An isoleucine wedged among cysteines marks a loop on the ferredoxin of Pyrobaculum islandicum, the target of this nanobody. All structures and binding effects here are computed, and only experiments could confirm them.

Target sequence: MAELAKYERVVIDQDICISCGACVAACPYQALELDENGKSRLIWEKCKDDFSCVAVCPVKAISKASEATPEAKAKKGWYRFGKSLTPEEQKAFEEWKTKYGITAPPV

Starting nanobody: DVQLVESGGGLVQAGGSLRLSCAASGFTSDNYADYWGRQAPGKGREWVSGINEKGNITAYAKSVKGRFTISRDNAKNTLYLQMNNLKPEDTALYYCARGSIDHPGEEYWGQGTQVTVSS

Predicted starting complex, target first:
């Protein structure tokens, strides 16, 4: 509960993503996957601010949430939940959206 | 004119192996990441494996990890997919694709090569 609220996480601009999969290989928490179009997608509750995905992305399609553009934060498709969230986790998610200006819905 | 041309597909029995090639022509010699995708009849596309622009990071879909190996020979401008222990569910049109590092959002695809795995 409180642990999920502390992570900044990442924003992924799928329009820039080149489908190399480097982010998937780099994340020790397996918080990243490729979607049906080969684009990087965040599994929200698994991210723990490792940020190896940011470092390895050759086109900078992945940014820390505090550093991402409003345009990227508004695009659909770049994150989902890997599980049903508890009410406390849902509250942490809504606070995260507010804090980092995330306007895109989860997949 | 830029072009990606796949080859090496064919009919193979389950448990067998194939090596796909993707020849690139007309591209600049640098700054692309490459991947293989596949599409079975009547189904959506599936990303299979990718390799970054430096060639030092590879990634695989869970369904093929441990069986498929992506590699690239920059001197020959050729991307490869070694497919071992093939299964009937691997039957699909396999296509290569690449994305530009210098112009993110620019993507190119080949026409594909058919792989058919009989039981």
């Amino acid at each position: 509960m409180a642990e999920l609220a502390k992570y900044e996480r990442v924003v992924i601009d799928q329009d820039i993503c080149i489908s190399c999969g480097a982010c998937v290989a780099a994340c020790p928490y397996q918080a990243l996957e490729l979607d049906e179009n080969g684009k990087s997608r965040l599994i929200w509750e698994k991210c723990k601010d490792d940020f190896s995905c940011v470092a390895v992305c050759p086109v900078k399609a992945i940014s820390k949430a505090s550093e991402a553009t409003p345009e990227a934060k508004a695009k659909k498709g770049w994150y989902r939940f890997g599980k049903s969230l508890t009410p406390e986790e849902q509250k942490a998610f809504e606070e995260w959206k507010t804090k980092y200006g995330i306007t895109a819905p989860p997949v | 004119d830029v072009q990606l041309v796949e080859s090496g597909g064919g009919l193979v029995q389950a448990g067998g192996s194939l090596r796909l090639s993707c020849a690139a022509s007309g591209f600049t010699s640098d700054n692309y990441a490459d991947y293989w995708g596949r599409q079975a009849p009547g189904k959506g596309r599936e990303w299979v494996s990718g390799i970054n622009e430096k060639g030092n990071i590879t990634a695989y879909a869970k369904s093929v990890k441990g069986r498929f190996t992506i590699s690239r020979d920059n001197a020959k401008n050729t991307l490869y997919l070694q497919m071992n222990n093939l299964k009937p569910e691997d039957t699909a049109l396999y296509y290569c694709a690449r994305g530009s590092i210098d112009h993110p959002g620019e993507e190119y695809w080949g026409q594909g090569t058919q792989v058919t795995v009989s039981s």

Numbering runs sequentially along each chain and follows no antibody scheme. Initially, binder A33 and I101 rest against that isoleucine, target I18. Binder W47 hydrogen-bonds to the backbone of target S19, and binder E107 forms a salt bridge with target K39. Each step makes replacements in the parent, the best binder so far, and is judged against it.

Q: Is G50Y+I51Y+T58Y+G105M likely to strengthen binding?

A: No, it is predicted to weaken it greatly. The original residues only graze the target, with binder G50 beside target S19 and C20. The variant cannot be placed reliably, perhaps because the added bulk does not fit.

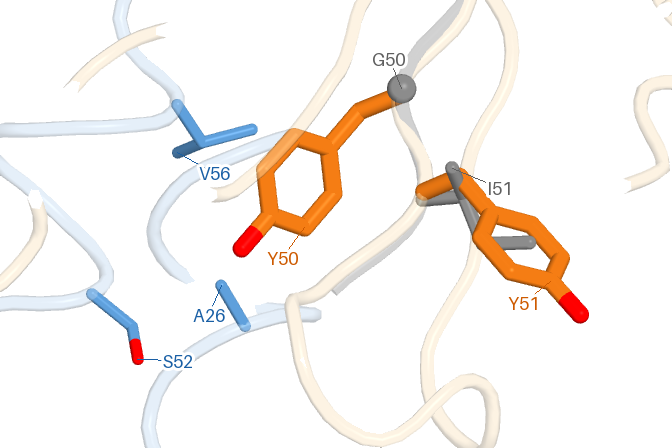
G50Y+I51Y with the old binder overlaid on the new pose, old side chains in gray, new ones in orange, and target A26, S52 and V56 in blue. In every panel, a dashed line is a polar contact in that particular model; the text follows the consensus of the predictions, so the two can differ.

Q: Should I worry about what D102E does to binding?

A: No, predicted binding hardly changes, so the parent stays. Neither acidic side chain makes lasting contact with the target from this CDR3 position.

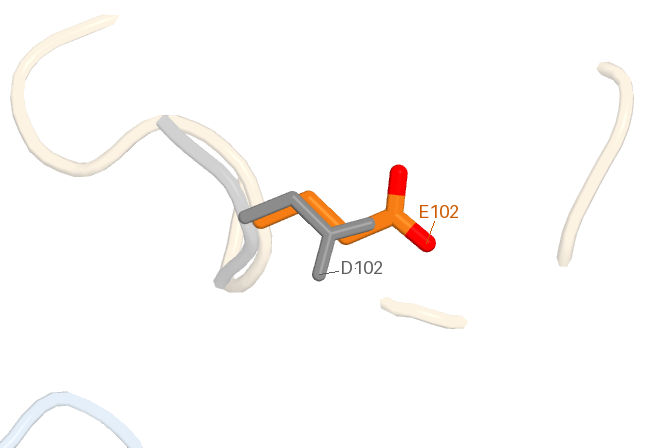
D102E, with no target residue near enough to draw.

Q: Is the D30S variant a stronger binder?

A: No, it is expected to bind about as well and is set aside. This CDR1 position has no stable target partner, with or without its charge.

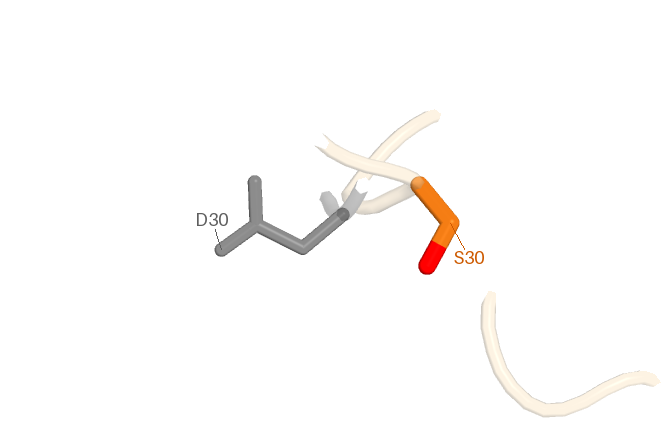
D30S in overlay, with no target residue in range.

Q: Which tag fits A33K+G50V+A59T+G105N: better, worse or tie?

A: Worse, by a wide predicted margin. In the parent, A33 nestles against target I18 and C20, and A59 against target G21. Larger side chains may crowd this loop, but the variant has no trustworthy pose, and no single replacement can be blamed.

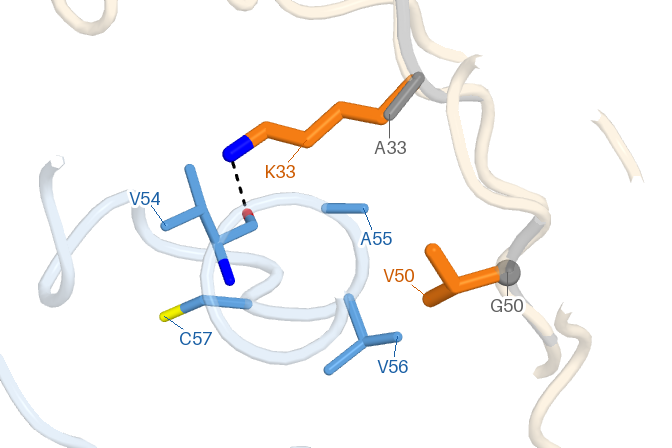
A33K+G50V in overlay, with target V54, A55, V56 and C57.

Q: Is A33M+I51M+A59V+G105H likely to improve binding?

A: No, computed binding is far weaker, with no dependable pose. The same two alanines grow again, this time staying nonpolar. Crowding is plausible, although the replacements at binder I51 and G105, which skim the target, could also matter.

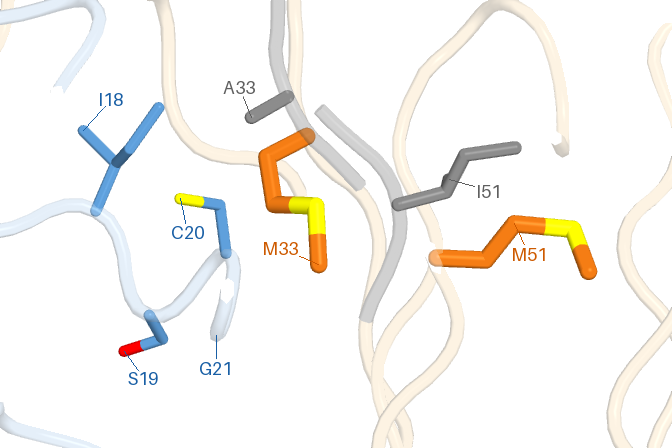
A33M+I51M with target I18, S19, C20 and G21.

Q: Is A33M+A59S+I101Y+E107Y any cause for concern?

A: Yes, binding is predicted to worsen sharply, and the binder's placement becomes uncertain. This step removes the salt bridge to target K39, enlarges both alanines, and alters the residue lying against target I18, P58 and V59. Their effects cannot be separated here.

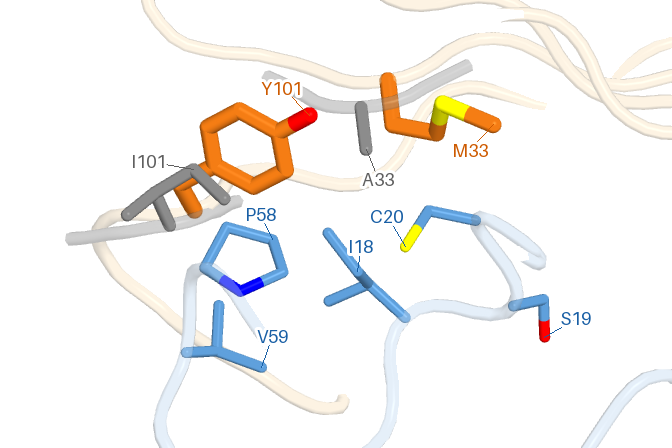
I101Y+A33M with target I18, S19, C20, P58 and V59.

Q: Does N52L+T58I+G99A+E107R make a stronger binder?

A: Yes, it is predicted to be stronger and becomes the parent. In CDR3, R107 gives up the salt bridge but hydrogen-bonds to target S19 and the C17 backbone, and lies along I18. Arginine suits such a spot, offering a long aliphatic stem tipped with hydrogen-bond donors, though its charge now sits near the positive target K39.

The new methyl group of binder A99 also meets target I18. In CDR2, L52 keeps contact with target C20 and adds P58, while binder I58 only brushes target A25, as threonine does. The gains plausibly outweigh the repulsion, but credit belongs to the whole set.

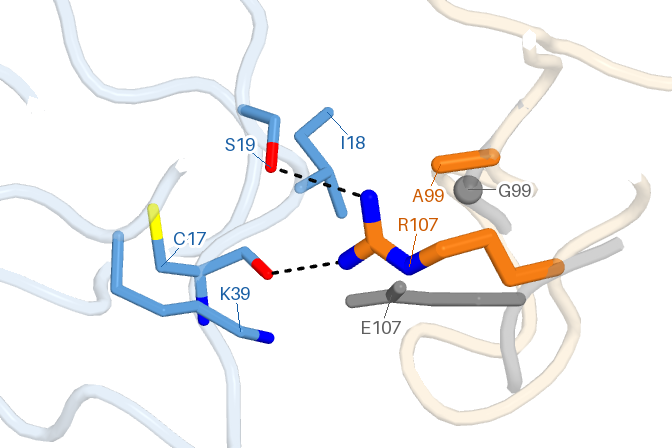
E107R+G99A with target C17, I18, S19 and K39.

Q: Is R107L better, worse or a tie?

A: Much worse in the prediction, with no reliable pose. Leucine is hydrophobic and shorter, and its side chain cannot hydrogen-bond to target C17 or S19. Since it is the only replacement, arginine's reach and polar tip appear important to this parent.

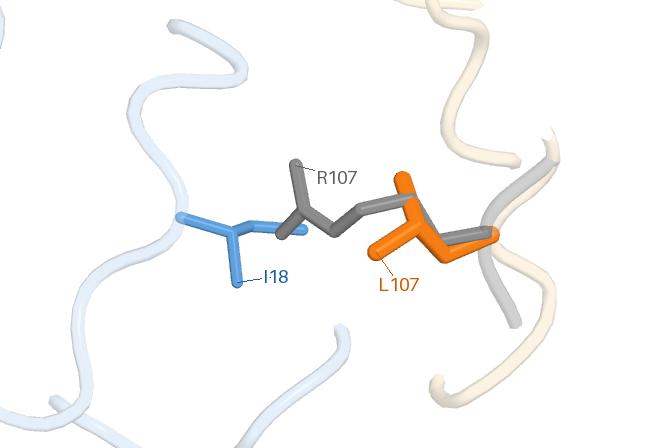
R107L in overlay, with target I18.

Q: Is Y35H likely to tighten binding?

A: No, it is predicted to be neutral, and Y35 stays. Either ring in this CDR1 position leans on target S19. Elsewhere, binder I101 trades target I18 for P58 and some other packing is lost, with little apparent consequence.

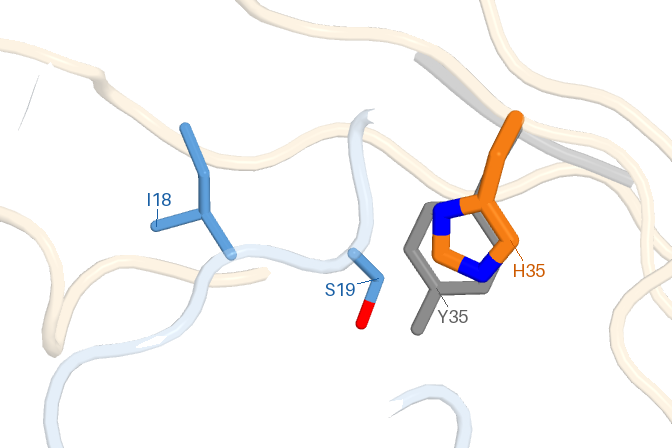
Y35H with target I18 and S19.

Q: Should I be uneasy about I57P+I58T+A99V+R107Y?

A: Yes, modelled binding falls steeply, and no convincing pose emerges. Losing R107 may be enough, given the leucine result. Valine could also crowd target I18, and proline could distort CDR2 where it meets target A22.

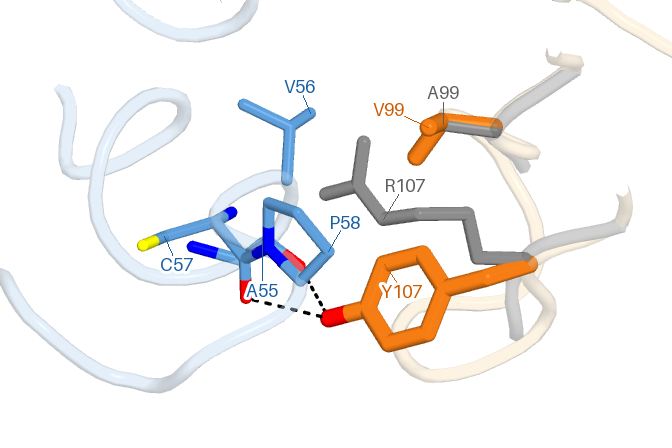
R107Y+A99V in overlay, with target A55, V56, C57 and P58.

Q: Is the D30S+K54I+G55A+D102E variant a stronger binder?

A: Yes, it is computed to be stronger, and all four replacements carry forward. None of these positions holds a steady target contact before or after, so contacts do not explain the gain. D30S and D102E are each neutral in the earlier parent, which suggests the CDR2 pair or a combined effect.

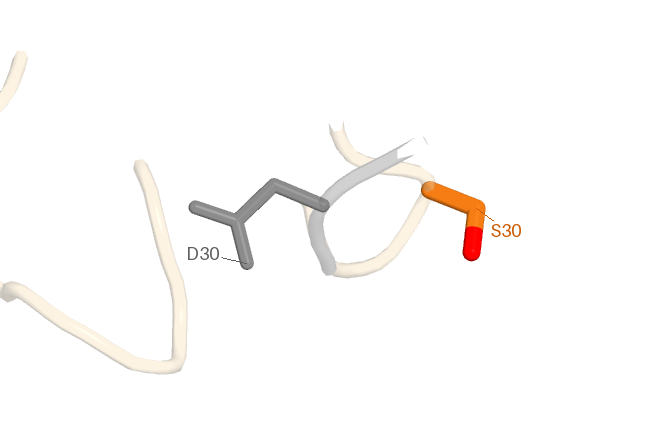
D30S in overlay, with no target residue close enough to show.

Q: How would you tag I57M+S100W+P104Y+R107F: better, worse or tie?

A: Worse, with a large predicted loss and no settled pose. Phenylalanine cannot supply arginine's hydrogen bonds to target C17 and S19. Bulky rings also replace binder S100, which grazes target I18, and binder P104, which rests on target I16, I18 and V59. The missing arginine is again a likely cause, though any of the four may contribute.

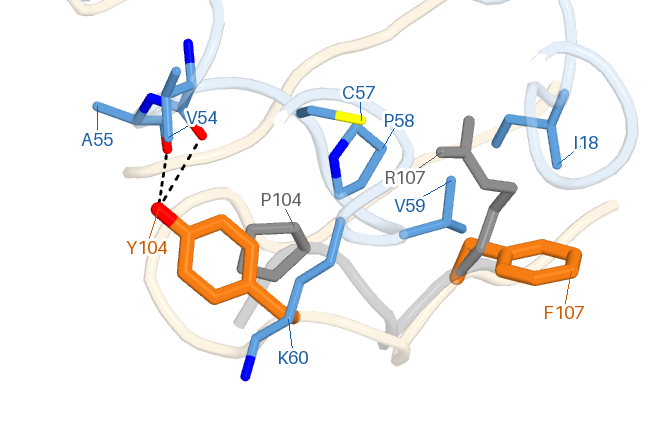
P104Y+R107F in overlay, with target I18, V54, A55, C57, P58, V59 and K60.

Q: Is I57V likely to strengthen binding?

A: Yes, by a slight predicted margin, making it the parent. The shorter CDR2 side chain still meets target A22 and now also C20. Dropping one carbon may let it settle more snugly against the loop.

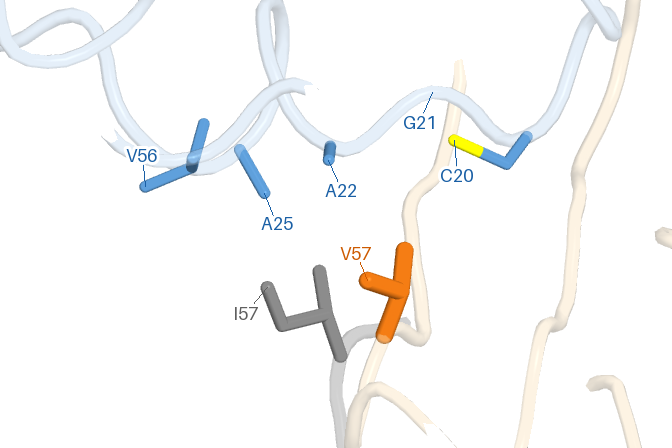
I57V with target C20, G21, A22, A25 and V56.

Q: Need I worry about A99Y?

A: Yes, binding is expected to suffer badly. Tyrosine keeps alanine's contact with target I18, adds S19 and hydrogen-bonds to K39. However, binder R107 loses its hold on target I18 and the C17 backbone, bonding to the N37 backbone instead, and binder A33 loses target C20. The ring seems to displace contacts worth more than its own.

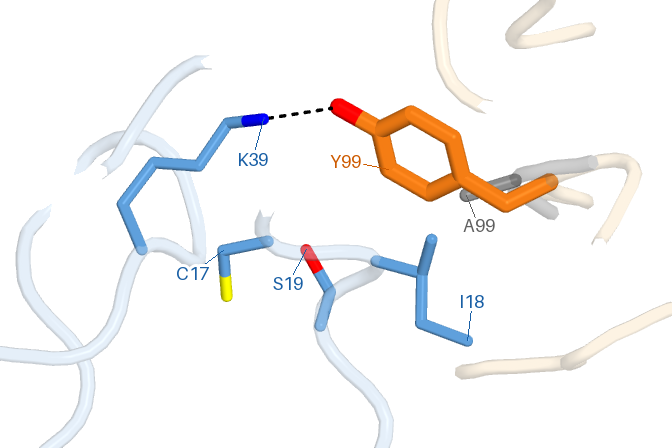
A99Y with target C17, I18, S19 and K39.

Q: Does the I101Y variant bind more strongly?

A: No, predicted binding is about the same, so I101 stays. In this parent, the isoleucine only skims target I18 and V59. Tyrosine lies against target P58 and V59 and hydrogen-bonds to the P58 backbone, yet these extra contacts bring no clear benefit.

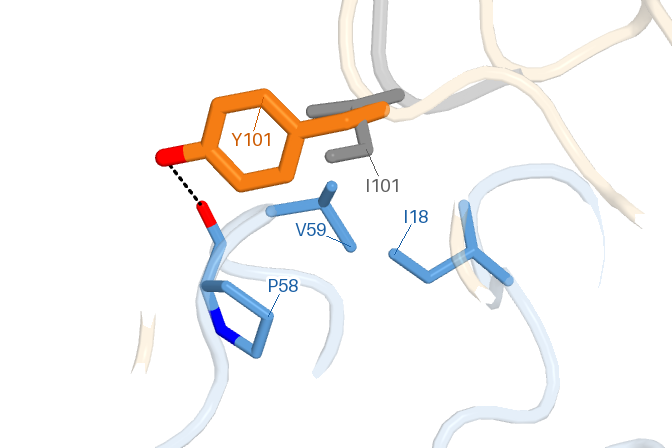
I101Y with target I18, P58 and V59.

The best design overall is D30S+N52L+K54I+G55A+I57V+T58I+G99A+D102E+E107R. It is predicted to bind far better than the starting nanobody, with a confidently modelled interface.

Final nanobody: DVQLVESGGGLVQAGGSLRLSCAASGFTSSNYADYWGRQAPGKGREWVSGILEIANVIAYAKSVKGRFTISRDNAKNTLYLQMNNLKPEDTALYYCARASIEHPGERYWGQGTQVTVSS

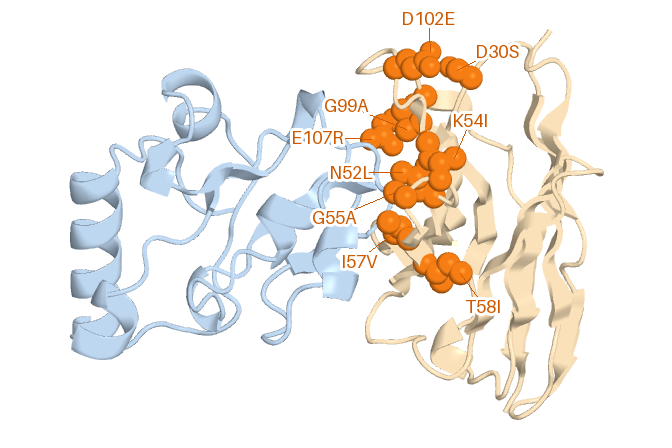
The whole final complex, with the target in pale blue, the binder in pale orange, and side chains that differ from the start as orange spheres.

The predictions favor a binder that fits closely around the target stretch from C17 to A22. The clearest preference is for arginine at binder position 107, lying along target I18 and hydrogen-bonding on either side of it, despite the nearby target K39. Binder W47, never varied, supplies another hydrogen bond to the target S19 backbone, and either tyrosine or histidine serves at binder position 35.

Around these, the favored design has alanines at binder positions 33, 59 and 99, facing target I18, C20 and G21. It also has modest aliphatic side chains in CDR2, with L52 against target P58 and V57 against target C20 and A22. The predictions argue against trading R107 for a hydrophobic residue or putting a large ring at binder position 99. Enlarging binder A33, G50, A59 or G105 also looks risky, though that evidence comes only from combined replacements.